The target was a BolA family transcriptional regulator.

Target sequence: MRKRPLDAETIRKLIESGLPEARVDVQGEDGVHFEATVVSPAFVGKAPLARHRMVYATLGELMGGAIHALQLKTLTPDEA

Starting nanobody (VHH), numbered sequentially along the chain: QVQLQESGGGLVQPGGSLRLSCAASGFTFSSYDMSWVRQAPEKGLEWVSTIMSIGNSKYYKDSVKGRFTVSRDNAKNTLYLQMNSLKPEDAAQYYCARLDPNNFGDDELAIDLRGQGTQVTVSS

All structures and changes in binding described here were computed, and none was measured.

In step 1, the binder carrying L99D was predicted to underperform the starting sequence, which served as the initial working design. Binder L99, in CDR3, had rested against R53, a helical residue of the target. Although aspartate might have paired with that arginine, the variant could not be placed on the target with confidence. The site may have needed nonpolar packing more than another charge, and L99 was kept.

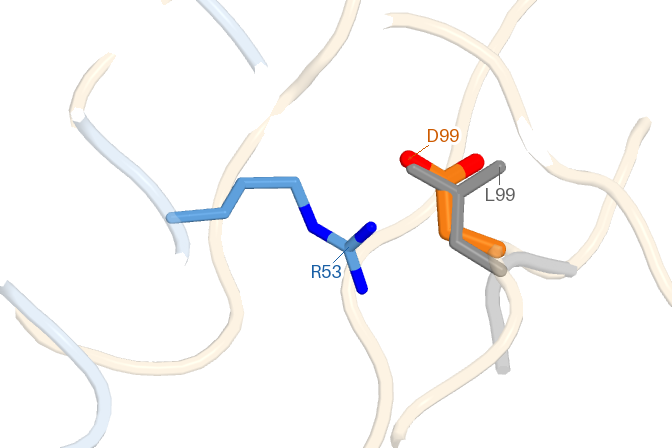
L99D near target R53, with the variant overlaid on the earlier pose, the old side chain in gray, the new one in orange and the target in blue. Each close-up shows one of several predicted models, with close polar atoms joined by dashes; the text counts only contacts that most of the models share.

Step 2 introduced I54V, which by prediction probably bound about as well as the working design. In CDR2, binder I54 had contacted target E61 and M63, whereas the shorter valine reached only M63. The E61 contact therefore seemed to contribute little. The mutation was not adopted.

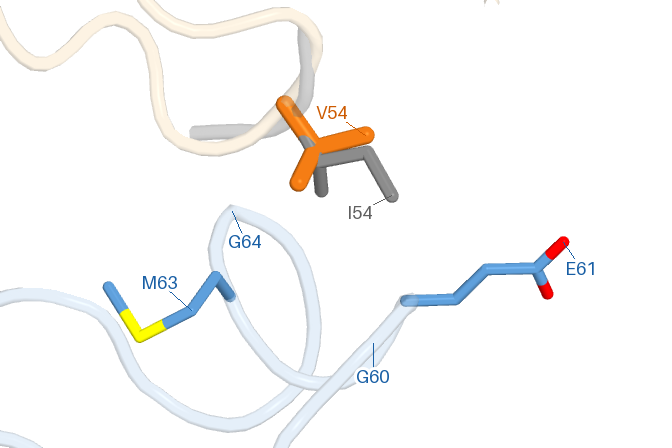
I54V beside target G60, E61, M63 and G64.

Step 3 assessed Y59W, and the modelled binder performed much like the working design. Binder Y59, in CDR2, had lain against target L49 and H52 and formed a hydrogen bond to H52. Tryptophan lost the bond but kept both packing contacts and added target P48, so its broader ring may have offset the loss. Y59 stayed in place.

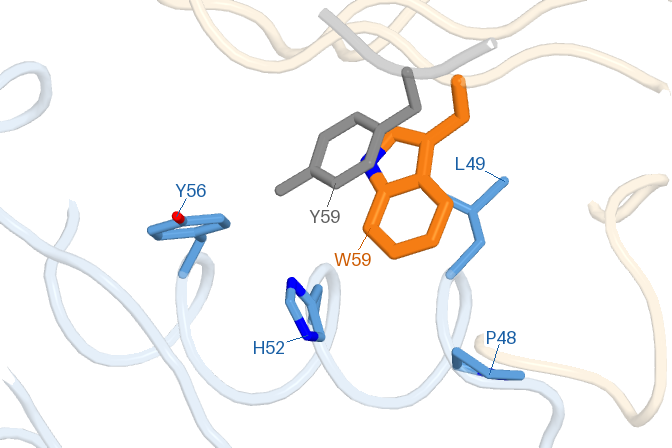
Y59W with target P48, L49, H52 and Y56.

In step 4, predicted binding by the F104S variant trailed that of the working design. The ring of binder F104, in CDR3, had covered R53, M54 and A57 on the target helix, and the serine variant gave no reliable bound arrangement. A small polar side chain presumably could not replace that broad hydrophobic contact, and F104 was retained.

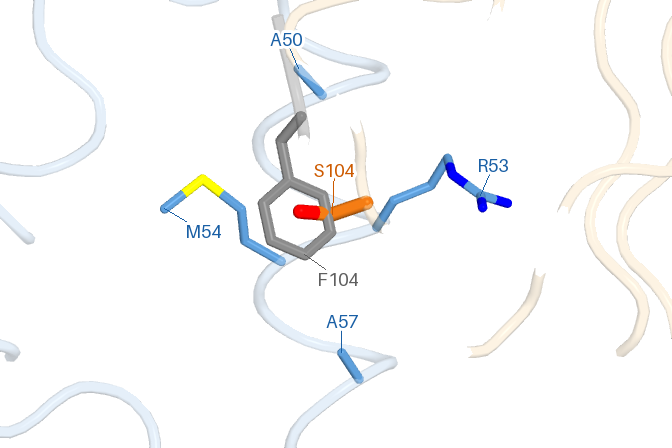
F104S with target A50, R53, M54 and A57.

In step 5, the CDR3 pair L99D/L109I was predicted to weaken binding relative to the working design. Binder L99 had contacted target R53, while binder L109 had no consistent partner on the target. The position of the double mutant was uncertain. Because L99D had already fared poorly alone, it could account for the result, leaving the effect of L109I unresolved. Neither mutation was kept.

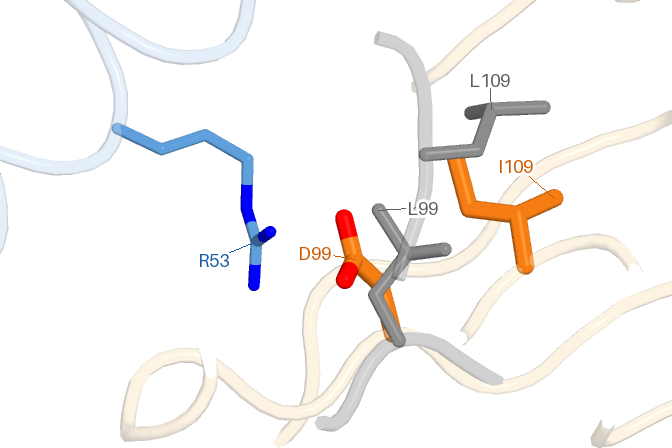
L99D/L109I overlaid on the earlier pose, with target R53.

In step 6, Y59H/L99Y made the nanobody a poorer predicted binder than the working design. The pair shrank the CDR2 ring that had met target L49 and H52 and enlarged the CDR3 side chain next to target R53. No dependable model of the complex emerged, and neither mutation was tested alone, so the loss could not be assigned to either. Both were discarded.

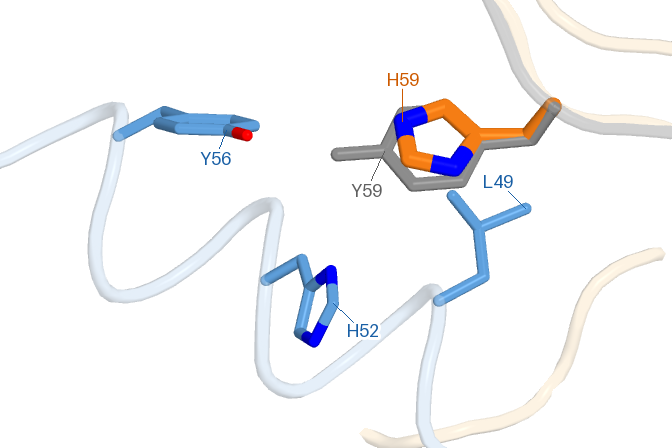
Y59H overlaid on the earlier pose, with target L49, H52 and Y56.

In step 7, the binder carrying I54F/D107G was predicted to outperform the working design. At binder position 54, phenylalanine kept the contact with target M63 and exchanged target E61 for Y56, giving its ring an aromatic neighbour as well as a flexible hydrophobic one. In CDR3, binder D107 had only grazed target A47, and glycine made similarly faint contact with target G45, K46 and A47. The new aromatic packing offered the likelier explanation, although this step alone could not separate the mutations. Both entered the working design.

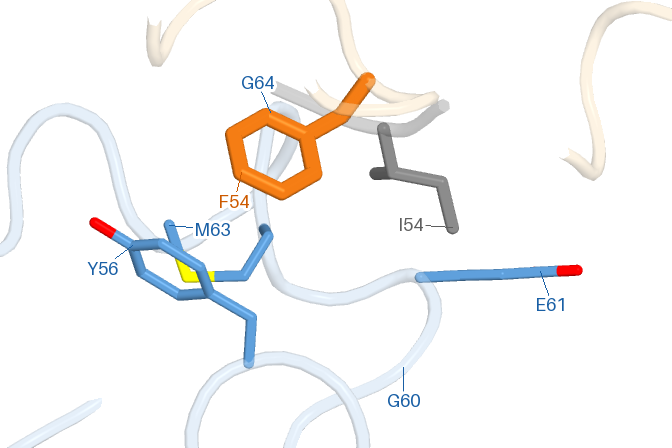
I54F with target Y56, G60, E61, M63 and G64.

Step 8 introduced N56T, which by prediction probably bound better than the updated working design. Binder N56, in CDR2, had brushed target H68, and threonine made no persistent contact with the target. The contacts thus did not explain the gain, though a β-branched residue might have influenced the shape of the loop. N56T was carried forward.

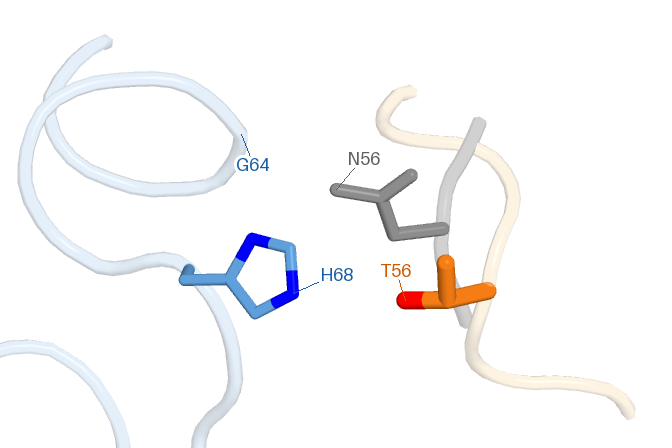
Binder mutation N56T near target G64 and H68.

Step 9 assessed G55F, and the modelled binder underperformed the working design by a wide margin. Binder G55, in CDR2, had made no stable target contact. Phenylalanine reached target Y56, I67 and L70, but binder F54 lost its packing with target M63, as did binder S57 with target Y56. The added bulk, or the loss of glycine's backbone freedom, may have displaced neighbours whose contacts were worth more than the new ones. G55 was retained.

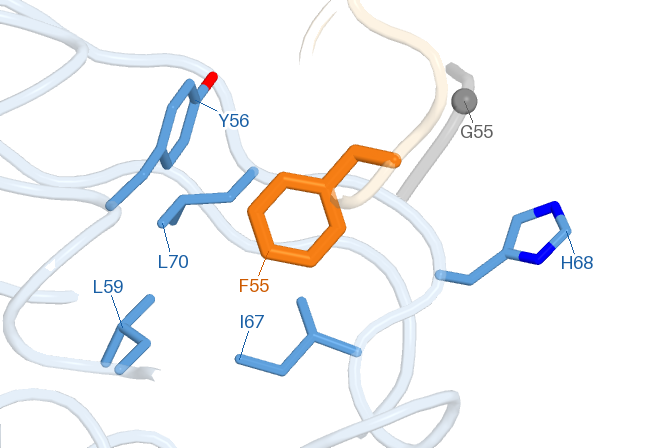
G55F with target Y56, L59, I67, H68 and L70, the earlier binder overlaid on the new pose.

In step 10, predicted binding by the G107H variant far surpassed that of the working design. Binder G107 had no lasting target contact in that design, and histidine only skimmed target A47 and L49, but nearby CDR3 contacts were rearranged. Binder F104 replaced G105 in making a backbone hydrogen bond to target K46. Binder D106 traded its salt bridge with K46 for packing against that lysine and gained a hydrogen bond to the backbone of target A47. Histidine therefore seemed to act largely indirectly, by changing how CDR3 sat against the target loop. It joined the working design.

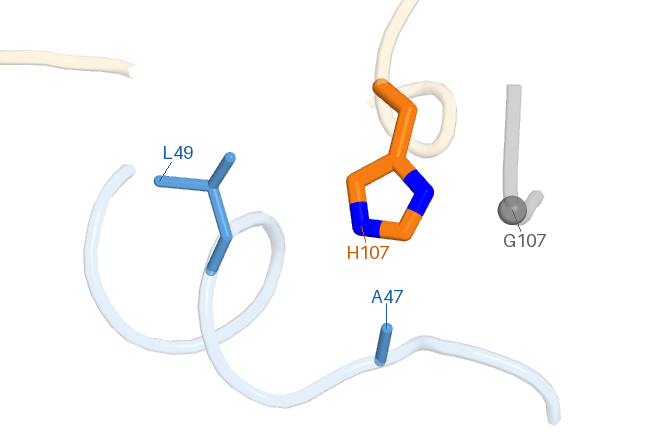
G107H with target A47 and L49, the earlier binder overlaid on the new pose.

In step 11, D33E was predicted to weaken binding greatly relative to the working design. Binder D33, in CDR1, had formed a salt bridge with target R53. Glutamate preserved the bridge and also packed against the arginine, so no lost contact accounted for the decline. Its extra methylene may have forced a less favorable geometry on the charged pair. D33 was kept.

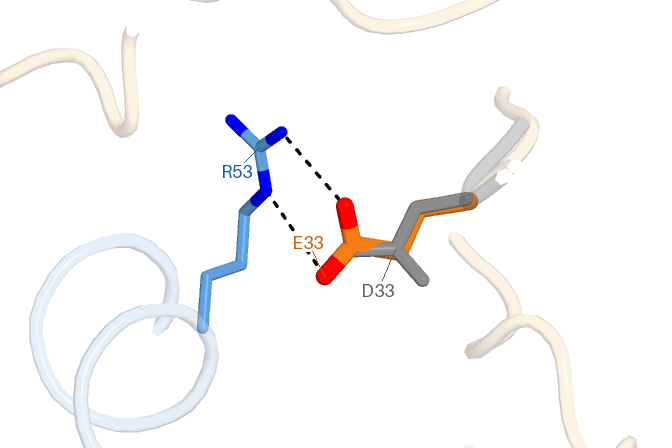
D33E beside target R53.

In step 12, F54I made the nanobody a much poorer predicted binder than the working design. Binder F54 had lain against target Y56 and M63, whereas isoleucine met target M63 and G64 and missed Y56. This reversion isolated position 54 and supported a major role for phenylalanine in this background, plausibly through contact between the two rings. The working design kept F54.

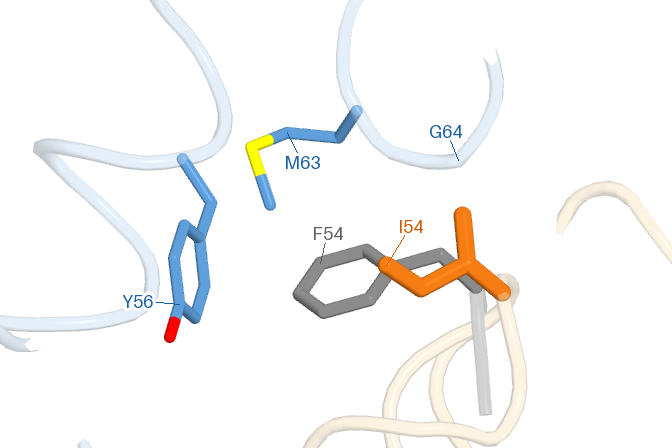
F54I with target Y56, M63 and G64.

In step 13, the binder carrying H107I was predicted to underperform the working design. Isoleucine packed against target L49, where histidine had made only glancing contact with A47 and L49. However, binder D106 lost its packing with target K46 and A47 and its hydrogen bond to the A47 backbone. The direct hydrophobic contact apparently did not compensate, consistent with a supporting role for binder H107, which was retained.

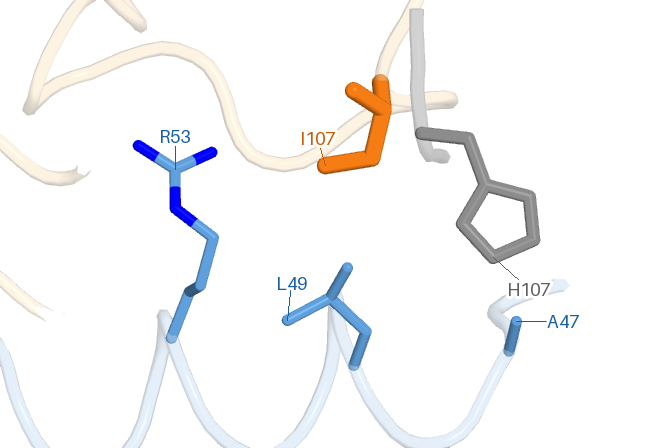
H107I with target A47, L49 and R53.

Step 14 introduced D33Y, which by prediction probably bound far worse than the working design. Tyrosine removed the binder carboxylate that had paired with target R53, and the variant had no well-defined binding mode. Lost charge and added bulk could both have contributed. Together with D33E, this suggested a need for a side chain both short and acidic, and D33 remained.

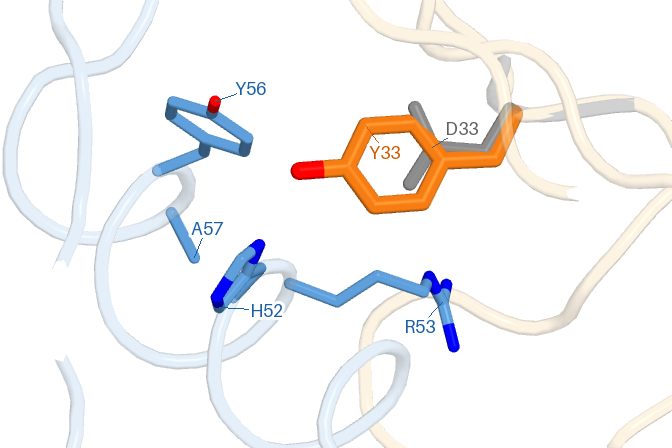
D33Y overlaid on the earlier pose, with target H52, R53, Y56 and A57.

Step 15 assessed D106N, and the modelled binder underperformed the working design. Binder D106 had packed against target K46 and A47 and hydrogen-bonded to the A47 backbone. Asparagine instead formed a hydrogen bond to K46 and a backbone-to-backbone bond with A47, while the binder's backbone bond to K46 reverted from F104 to G105. The neutral amide thus seemed less able than the carboxylate to hold the CDR3 arrangement next to the lysine. The mutation was dropped.

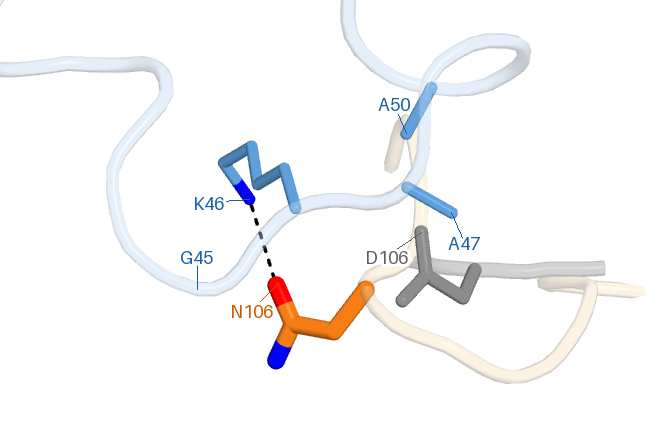
D106N with target G45, K46, A47 and A50.

In step 16, F54L made the nanobody a far poorer predicted binder than the working design. Leucine contacted target E61 and G64 in place of Y56 and M63, and binder Y59 gained a hydrogen bond to target Y56. In CDR3, binder F104 lost its backbone bond to target K46. Binder D106 went back to a salt bridge with K46 and a backbone-to-backbone bond with target A47, giving up its K46 packing and its previous bond to A47. Hydrophobicity alone appeared insufficient at position 54, and F54 was kept.

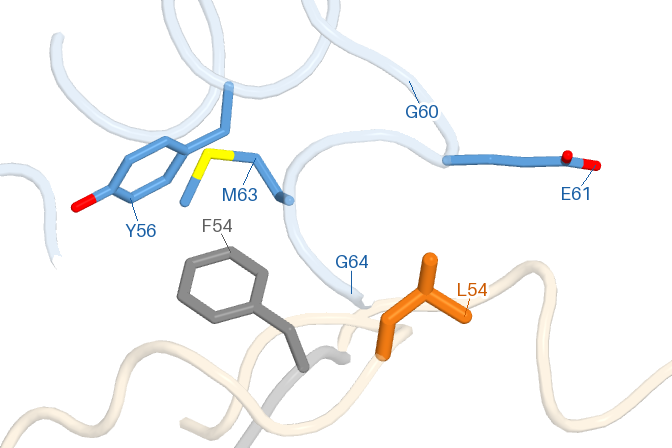
F54L with target Y56, G60, E61, M63 and G64.

In step 17, F54Y/D106P was predicted to weaken binding sharply relative to the working design. Binder Y54 met target M63 and G64 but lacked phenylalanine's contact with target Y56. Proline, which has neither a carboxylate nor a backbone NH, only grazed target G45, K46 and A47, without the packing and hydrogen bond of D106. Binder F104 also lost target A57, although binder Y59 gained a hydrogen bond to target Y56. Either mutation, or both, could have caused the decline, and neither was adopted.

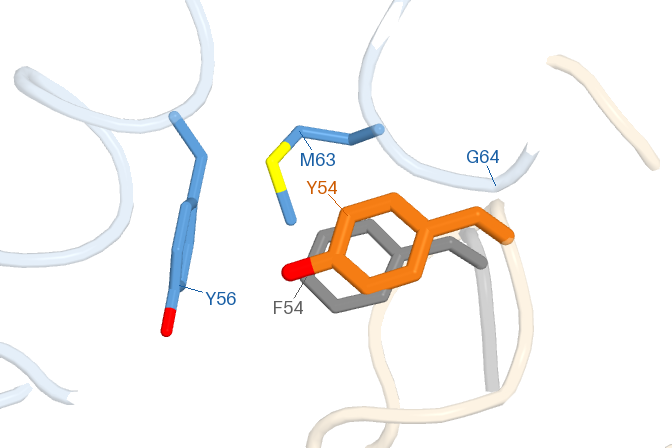
F54Y with target Y56, M63 and G64.

The best design overall came from step 10 and differed from the start by I54F/N56T/D107H. It was predicted to bind far better than the starting nanobody, and its interface was modelled with confidence.

Final sequence: QVQLQESGGGLVQPGGSLRLSCAASGFTFSSYDMSWVRQAPEKGLEWVSTIMSFGTSKYYKDSVKGRFTVSRDNAKNTLYLQMNSLKPEDAAQYYCARLDPNNFGDHELAIDLRGQGTQVTVSS

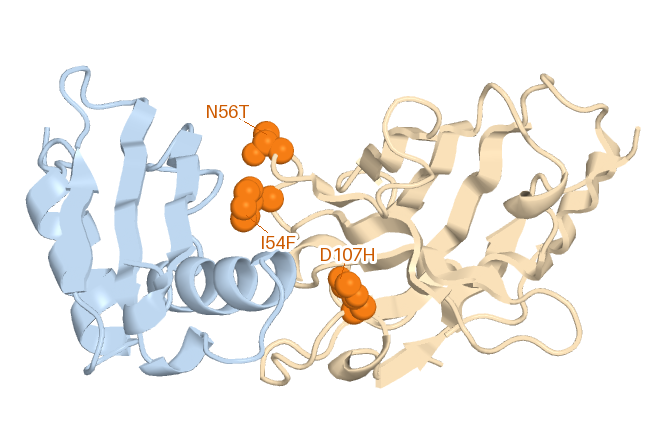
The whole final complex, with the target in pale blue, the binder in pale orange and the side chains of I54F/N56T/D107H as orange spheres.

Taken together, the predictions favored a binder that surrounded target R53 with a short acidic side chain at D33, nonpolar packing from M52, L99 and F104, and backbone hydrogen bonds from D100 and N103. They favored phenylalanine at binder position 54, against target Y56 and M63, and at binder position 104, where the ring also covered target M54 and A57. Binder position 59 accepted tyrosine or tryptophan against target L49 and H52. Binder W47 and T50 also met target L49, and binder S57 met target Y56, but none of these was varied. At the target's K46 and A47 loop, the preferred combination was binder D106 with H107, while threonine was preferred to asparagine at binder position 56 despite lacking a steady contact. The predictions disfavored larger residues at binder position 33, aliphatic ones at 54, phenylalanine at 55, aspartate at 99, serine at 104 and loss of the carboxylate at 106. More generally, they argued against adding a hydrophobic contact at the expense of those that neighbouring residues already made.